# Mutational analysis of a nanobody designed against a bacterial RidA family protein

The target was a bacterial protein of the RidA family. Its binding site consisted of a helix rich in charged residues and the loops on either side.

Target sequence: MAAPESAAAGQAPAEPAPAPPFRRFVRAGDFVFVSGQASVDEAGRLVPGTFEEQLRLSMENVRRVLAQAGLDLDHVVRTGCYVHDPADALEFNRLYREYFQAPLPARTTLTGCLTDDVRFEIDVVAYAGGEG

Starting nanobody (VHH) sequence: QWQLVESGGGLVQAGGSLRLSCTASGFTISNNRLGWYRQTAGNEREWVALILVTGYPLYADSVKGRFTISRDNAKNTVYLQMNSLKPEDTAVYYCTALRYYSRSRSEPYWGQGTPVTVSS

Here is the predicted structure of the unmutated complex.
């Protein structure tokens, strides 16, 4: 692969934050466990915004991690959803339906569990069995 | 070789407009998150805009309403339309592409940067 290592290294952004003490995903048998994804950009920094803006980037980050495991949202069987402000509950459910359709994953929703600048986070468990 | 090449930078008067282009070679942009960052001397690189794989755009508060990110898959190019430019928009602008992805690597590609100067 003609990797851009040398060219990209000379043009890379500032040194990233230290690696966190968890993996992006873990595969255990047919299941893939994806760590919580928030509205974080390529430099590892939170992208501020409205609830919808943060949810949409968080969901793309979930899709990207799932793609690294060879999966997509259709494989998700469980979601852990973290909605900081309970007032966002109706908007959360409306947007959630854009990403998950029947058969729906099992879901837990917690509120009041993030920080003032992180409005949404999500983790998922995906199932690769029966993959065609 | 996978490359991103920015163009369209230059000198422009405050209140003016400029359109940055970033053309990918060696890969197609259709399955990439694309973005623009900018950097001033002595400061960290600052996020300006992202366009998600779905086409949904995100903007930094400082540019909302003035800048528009867009993509043209047929030309393999991402754009940043910058309107109502201010002297504080002066920076080197970098485009990025983040692949939606293979199992081996997930680091973004960065362009070489295109300087933009907004005179008062």
């Amino acid at each position: 692969m003609a990797a851009p290592e040398s060219a990209a290294a000379g043009q890379a952004p500032a040194e990233p934050a230290p690696a966190p003490p968890f993996r992006r995903f873990v595969r255990a048998g047919d299941f893939v466990f994806v760590s919580g994804q928030a509205s974080v950009d390529e430099a590892g920094r939170l992208v501020p915004g409205t609830f919808e803006e943060q949810l949409r980037l968080s969901m793309e980050n979930v899709r990207r991690v799932l793609a690294q495991a060879g999966l997509d949202l259709d494989h998700v069987v469980r979601t852990g959803c973290y909605v900081h402000d309970p007032a966002d509950a109706l908007e959360f459910n409306r947007l959630y339906r854009e990403y998950f359709q029947a058969p729906l994953p099992a879901r837990t929703t917690l509120t009041g569990c993030l920080t003032d600048d992180v409005r949404f986070e999500i983790d998922v468990v995906a199932y690769a069995g029966g993959e065609g | 070789q996978w490359q991103l090449v920015e163009s369209g930078g230059g000198l422009v008067q405050a209140g003016g407009s400029l359109r940055l282009s970033c053309t990918a070679s060696g890969f197609t942009i259709s399955n990439n998150r694309l973005g623009w960052y900018r950097q001033t001397a002595g400061n960290e690189r600052e996020w300006v805009a992202l366009i998600l794989v779905t086409g949904y755009p995100l903007y930094a508060d400082s540019v909302k309403g003035r800048f528009t990110i867009s993509r043209d898959n047929a030309k393999n190019t991402v754009y940043l339309q910058m309107n109502s430019l201010k002297p504080e928009d002066t920076a080197v602008y970098y485009c990025t592409a983040l692949r939606y992805y293979s199992r081996s690597r997930s680091e973004p590609y960065w362009g070489q940067g295109t300087p933009v100067t907004v005179s008062s």

Residues are numbered sequentially along each chain, not by an antibody convention. The target helix presented Leu57 amid Glu53, Arg56, Glu60, Asn61 and Arg64, and the preceding loop supplied Asp41, Glu42, Val47 and Pro48. No experiments were performed; all structures and binding effects are computational predictions. Each mutant was made from the running best, initially the starting design.

1. R103G removed a binder CDR3 side chain that had no persistent contact with the target. When it was introduced, predicted binding was greatly weakened, and the mutant was discarded. No binding pose could be assigned with confidence. Direct contacts did not explain the loss, although glycine may have made the loop too flexible to hold its shape.

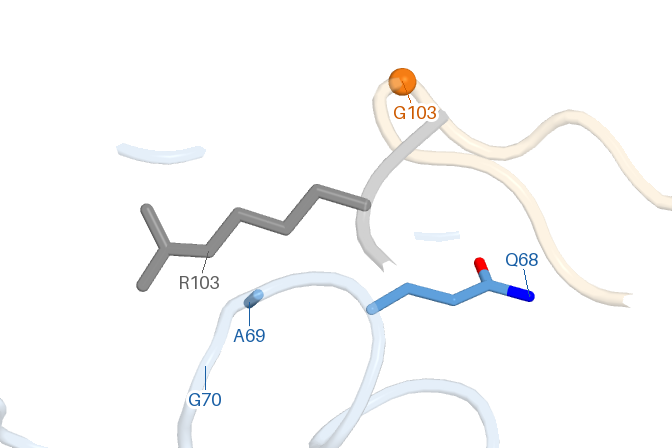
R103G superposed on the earlier design's pose near target Gln68, Ala69 and Gly70, with the old side chain in gray, the new residue in orange and the target in blue. The close-ups each come from a single predicted structure, whose polar contacts are dashed; the text follows the consensus of the predictions, so the two can differ.

2. N31D+T54S+R103G altered all three binder CDRs. Asn31 and Arg103 had no lasting target contacts, while Thr54 grazed target Glu60 and Arg63. Should these mutations be made, recognition was expected to deteriorate sharply, so they were not kept. The pose was again uncertain. R103G alone had been enough for such a loss, leaving the effects of the other two unresolved.

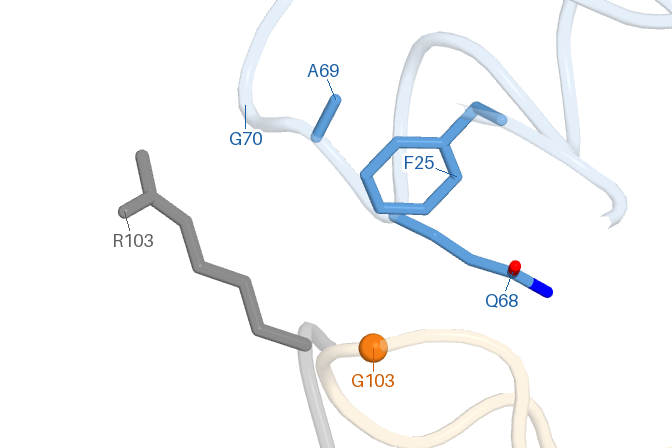
R103G in this mutant, superposed on the earlier pose, with target Phe25, Gln68, Ala69 and Gly70.

3. Y56D replaced a binder CDR2 tyrosine that lay against target Arg56. According to the model, it likely diminished binding severely, and it was rejected. No reliable pose emerged. Although aspartate might pair with arginine, it lacks the ring's broad packing surface, and nearby target Glu52 and Glu53 may have repelled it.

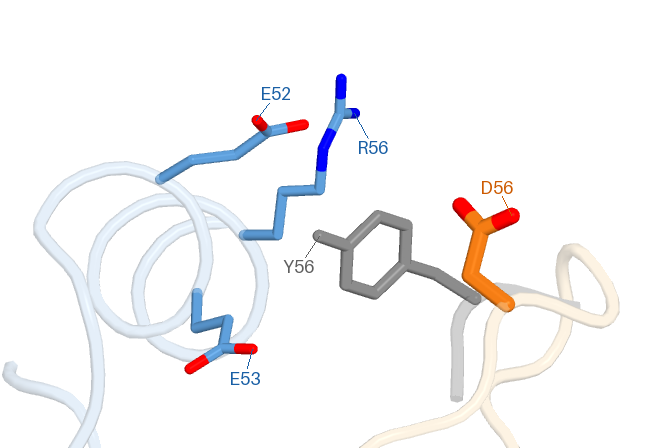
Y56D superposed on the earlier pose, with target Glu52, Glu53 and Arg56.

4. L98Y enlarged a binder CDR3 residue that rested on target Glu42 and Arg64. Following this mutation, the modelled complex showed greatly impaired binding, and leucine was retained. The tyrosine's contacts could not be established, but its ring was plausibly too bulky for the space beside these two residues.

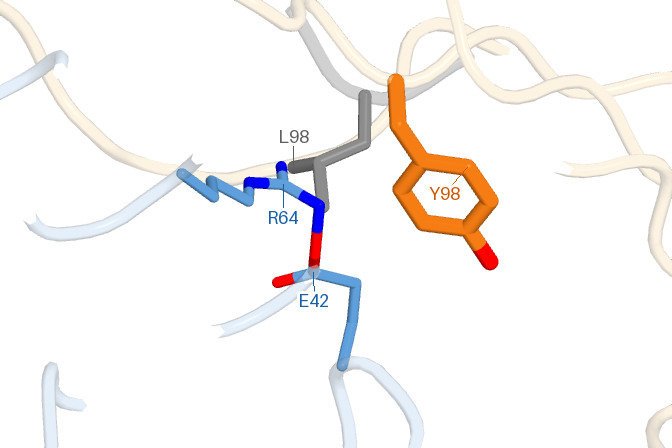
L98Y with target Glu42 and Arg64.

5. L52H+R105Y+S106E changed binder Leu52, which packed against target Arg56, Leu57 and Glu60; Arg105, which had no stable partner; and Ser106, which hydrogen-bonded to target Arg64. The set amounted to a predicted downgrade in binding and was dropped. The binder could not be placed reliably. A polar histidine may have suited the surface around target Leu57 poorly, but no single mutation could be blamed.

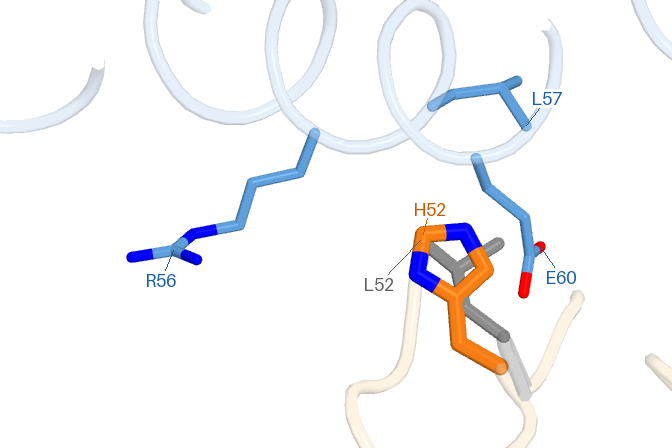
L52H superposed on the earlier pose, with target Arg56, Leu57 and Glu60.

6. R99W exchanged a binder CDR3 arginine that only brushed target Arg64. When it was introduced, predicted binding was essentially unchanged, and the running best stood. Tryptophan made similarly marginal contact, while binder Tyr100 gained packing against target Glu60. The side chain at position 99 thus appeared to contribute little.

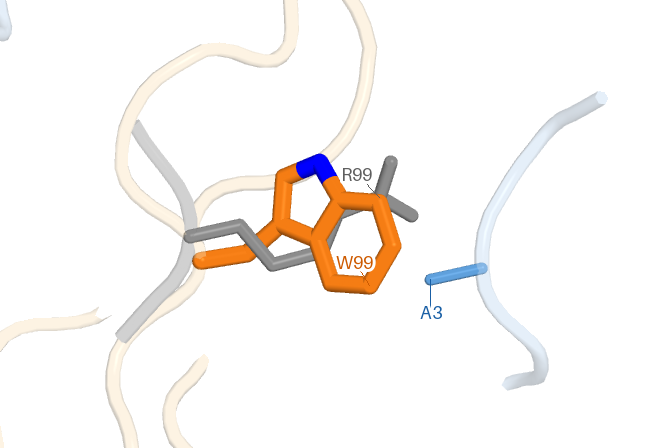
R99W with target Ala3.

7. R33Y replaced the binder CDR1 arginine that formed salt bridges with target Glu42 and Glu60 and a hydrogen bond with Asn61. With this mutation, recognition was expected to deteriorate markedly, and it was not adopted. No dependable pose was found. A neutral ring cannot form salt bridges, so the mutation probably removed a central electrostatic anchor.

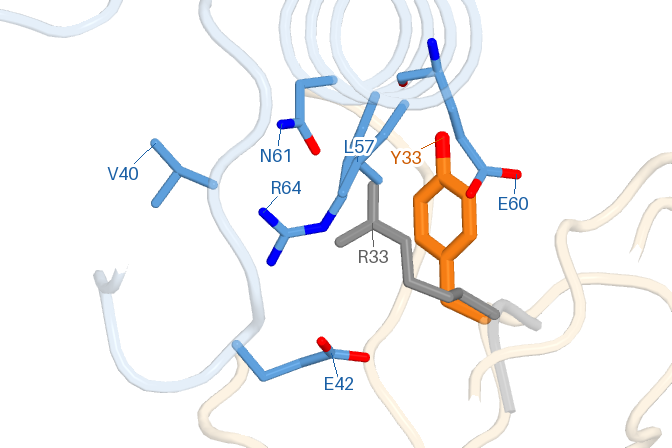
R33Y superposed on the earlier pose, with target residues including Glu42, Leu57, Glu60 and Asn61.

8. R103Y+S106F+P108N altered binder CDR3, where Arg103 had no regular contact, Ser106 hydrogen-bonded to target Arg64, and Pro108 leaned on target Glu42. The model indicated that the combination likely reduced binding greatly, and it was discarded. Its contacts remained undefined. Loss of the serine hydroxyl, added bulk or loss of proline's rigidity could each have contributed.

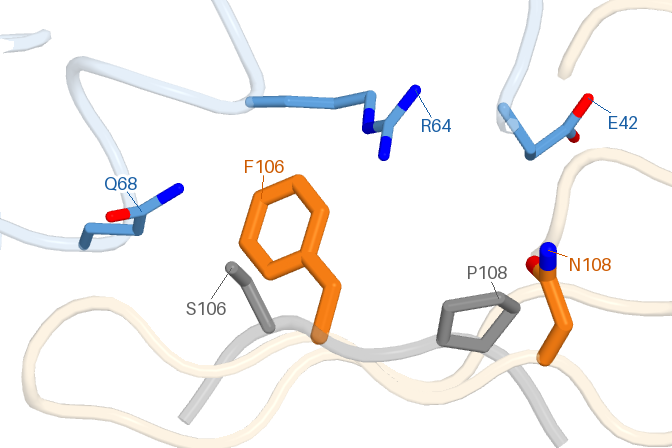
S106F+P108N with target Glu42, Arg64 and Gln68.

9. R105S shortened a binder CDR3 residue that made no sustained target contact. Following this mutation, the complex showed improved predicted binding, and the mutant became the running best. Ser105 likewise had no steady partner, so contacts did not account for the gain. One possibility was that less positive charge suited a loop lying near target Arg63 and Arg64.

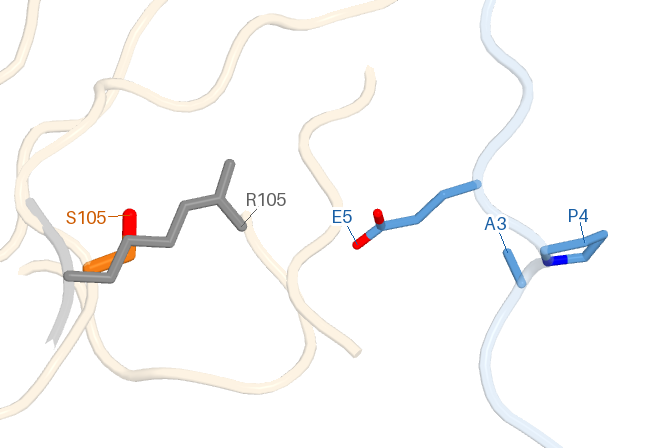
R105S with target Ala3, Pro4 and Glu5.

10. L52G+L98I+P108L changed three binder packing residues: Leu52 on target Arg56, Leu57 and Glu60, Leu98 on target Glu42 and Arg64, and Pro108 on target Glu42. The set represented a large downgrade in computed binding and was rejected. No pose was well supported. Glycine may have left a cavity against the helix, and the other mutations may have distorted CDR3, but their effects were not separated.

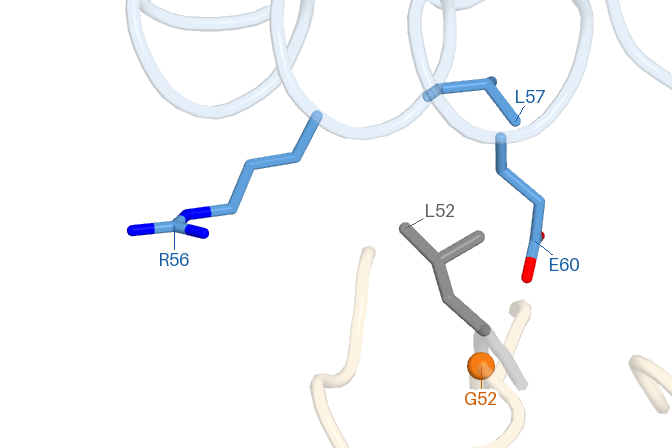
L52G superposed on the earlier pose, with target Arg56, Leu57 and Glu60.

11. Y56E+L98W+S102Y replaced binder Tyr56, which now lay across target Glu52, Glu53 and Arg56; Leu98, still against target Glu42 and Arg64; and Ser102, which skimmed target Ala67, Gln68 and Gly70. When these were introduced, predicted binding was much weakened, and none was kept. The binder's placement was uncertain. The result was consistent with the earlier losses from an acid at position 56 and a large ring at 98, without isolating either.

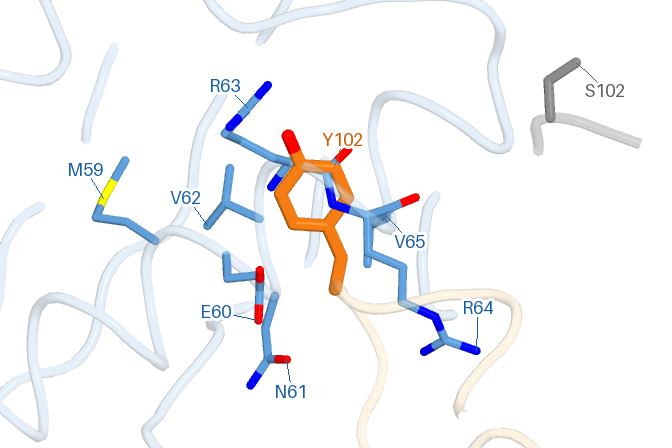
S102Y superposed on the earlier pose, with target residues Met59 through Val65.

12. Y101S removed a binder CDR3 ring that had touched target Gln68 in the starting design but had no steady contact in the running best. With this mutation, recognition was expected to improve, and it was carried forward alongside R105S. Ser101 formed a backbone-to-backbone hydrogen bond with target Gln68. Because the bond did not involve the hydroxyl, the smaller side chain probably helped by letting the main chain approach the end of the helix.

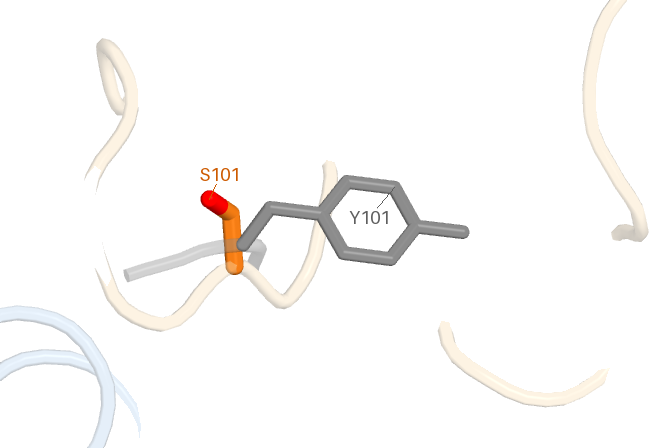
Y101S, with no target residue near enough to be drawn.

13. L50Y+R99D+Y100N changed binder CDR2 and CDR3. Leu50 had only lightly touched target Asp41, Glu42, Val47 and Leu57, and Arg99 made a backbone hydrogen bond to target Arg64. Tyr100 lay against target Arg63, Arg64 and Ala67 and hydrogen-bonded to the Arg63 backbone. According to the model, the combination likely enhanced binding greatly, and it became the running best. Tyr50 packed against target Leu57, Asn100 hydrogen-bonded to target Glu60 while contacting Arg64, and Asp99 scarcely reached Arg64. Binder Arg103 also settled against target Gly70. Better cover of Leu57, the new hydrogen bond and a less positive CDR3 were all plausible causes, but none could be credited individually.

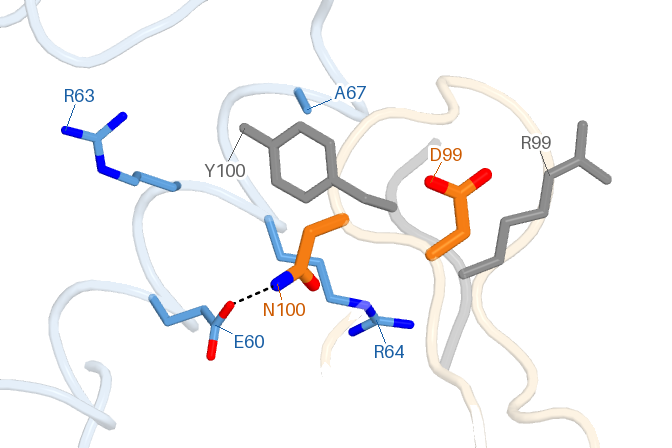
R99D+Y100N with target Glu60, Arg63, Arg64 and Ala67.

14. L52I substituted an isomer for the binder leucine seated on target Arg56, Leu57 and Glu60. Following this mutation, the modelled complex showed impaired binding, and leucine was kept. Ile52 still met Arg56 and Glu60 but lost Leu57. Packing of binder Val53 against target Glu60, and of binder Arg103 against target Gly70, also disappeared. Branching closer to the backbone probably spoiled the fit, suggesting that shape mattered as well as hydrophobicity.

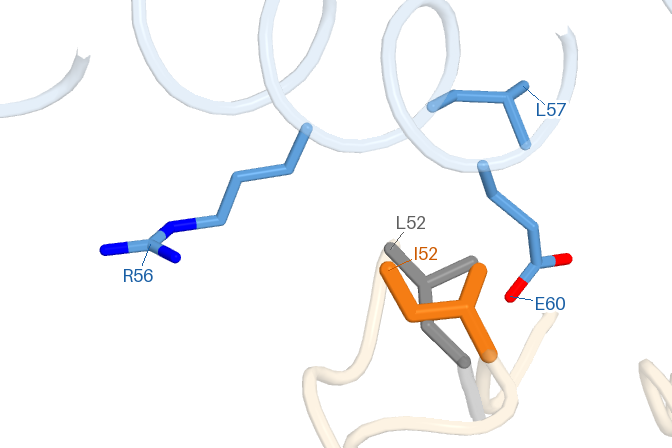
L52I with target Arg56, Leu57 and Glu60.

15. Y56F removed the hydroxyl from the binder ring lying on target Glu52, Glu53 and Arg56. It amounted to a neutral mutation for predicted binding, and the running best was unchanged. Phe56 preserved all three contacts. Together with the acidic substitutions, this suggested that the ring was the useful feature and the hydroxyl was dispensable.

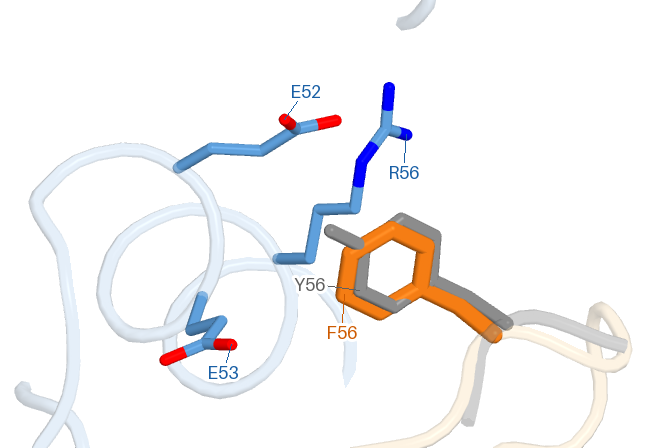
Y56F with target Glu52, Glu53 and Arg56.

The best design overall carried L50Y+R99D+Y100N+Y101S+R105S. It was predicted to bind far better than the starting nanobody, with a confidently modelled interface.

Final sequence: QWQLVESGGGLVQAGGSLRLSCTASGFTISNNRLGWYRQTAGNEREWVAYILVTGYPLYADSVKGRFTISRDNAKNTVYLQMNSLKPEDTAVYYCTALDNSSRSSSEPYWGQGTPVTVSS

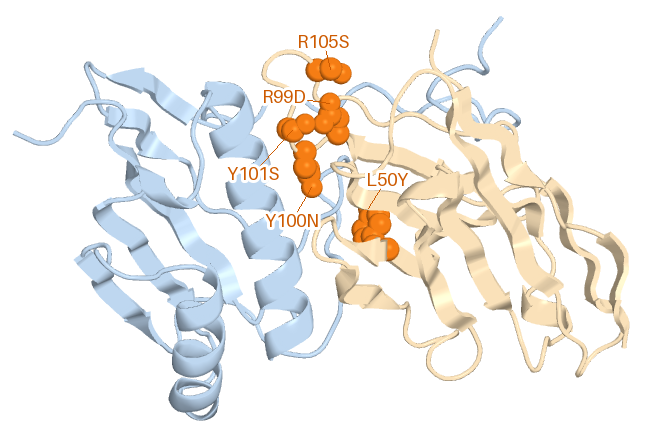
The final complex, with the target in pale blue, the binder in pale orange and side chains that differ from the start as orange spheres.

For this target, the predictions favored a binder that covered target Leu57 while satisfying the polar residues around it. Binder Arg33 supplied a positive charge for target Glu60 and a hydrogen bond to Asn61. Along the helix, the preferred binder side chains were leucine at 52, an aromatic ring at 56 and leucine rather than a large ring at 98. Binder Tyr37, Trp47, Val53, Leu58 and Lys64 made further contacts but were never varied, and Ser106 and Pro108 were varied only in combinations.

The predictions also favored small serines at binder positions 101 and 105, and Tyr50, Asp99 and Asn100 as a group. They disfavored tyrosine in place of Arg33, an acid at 56, reshaping of Leu52, and glycine at 103, even though the original Arg103 had shown no steady contact with the target.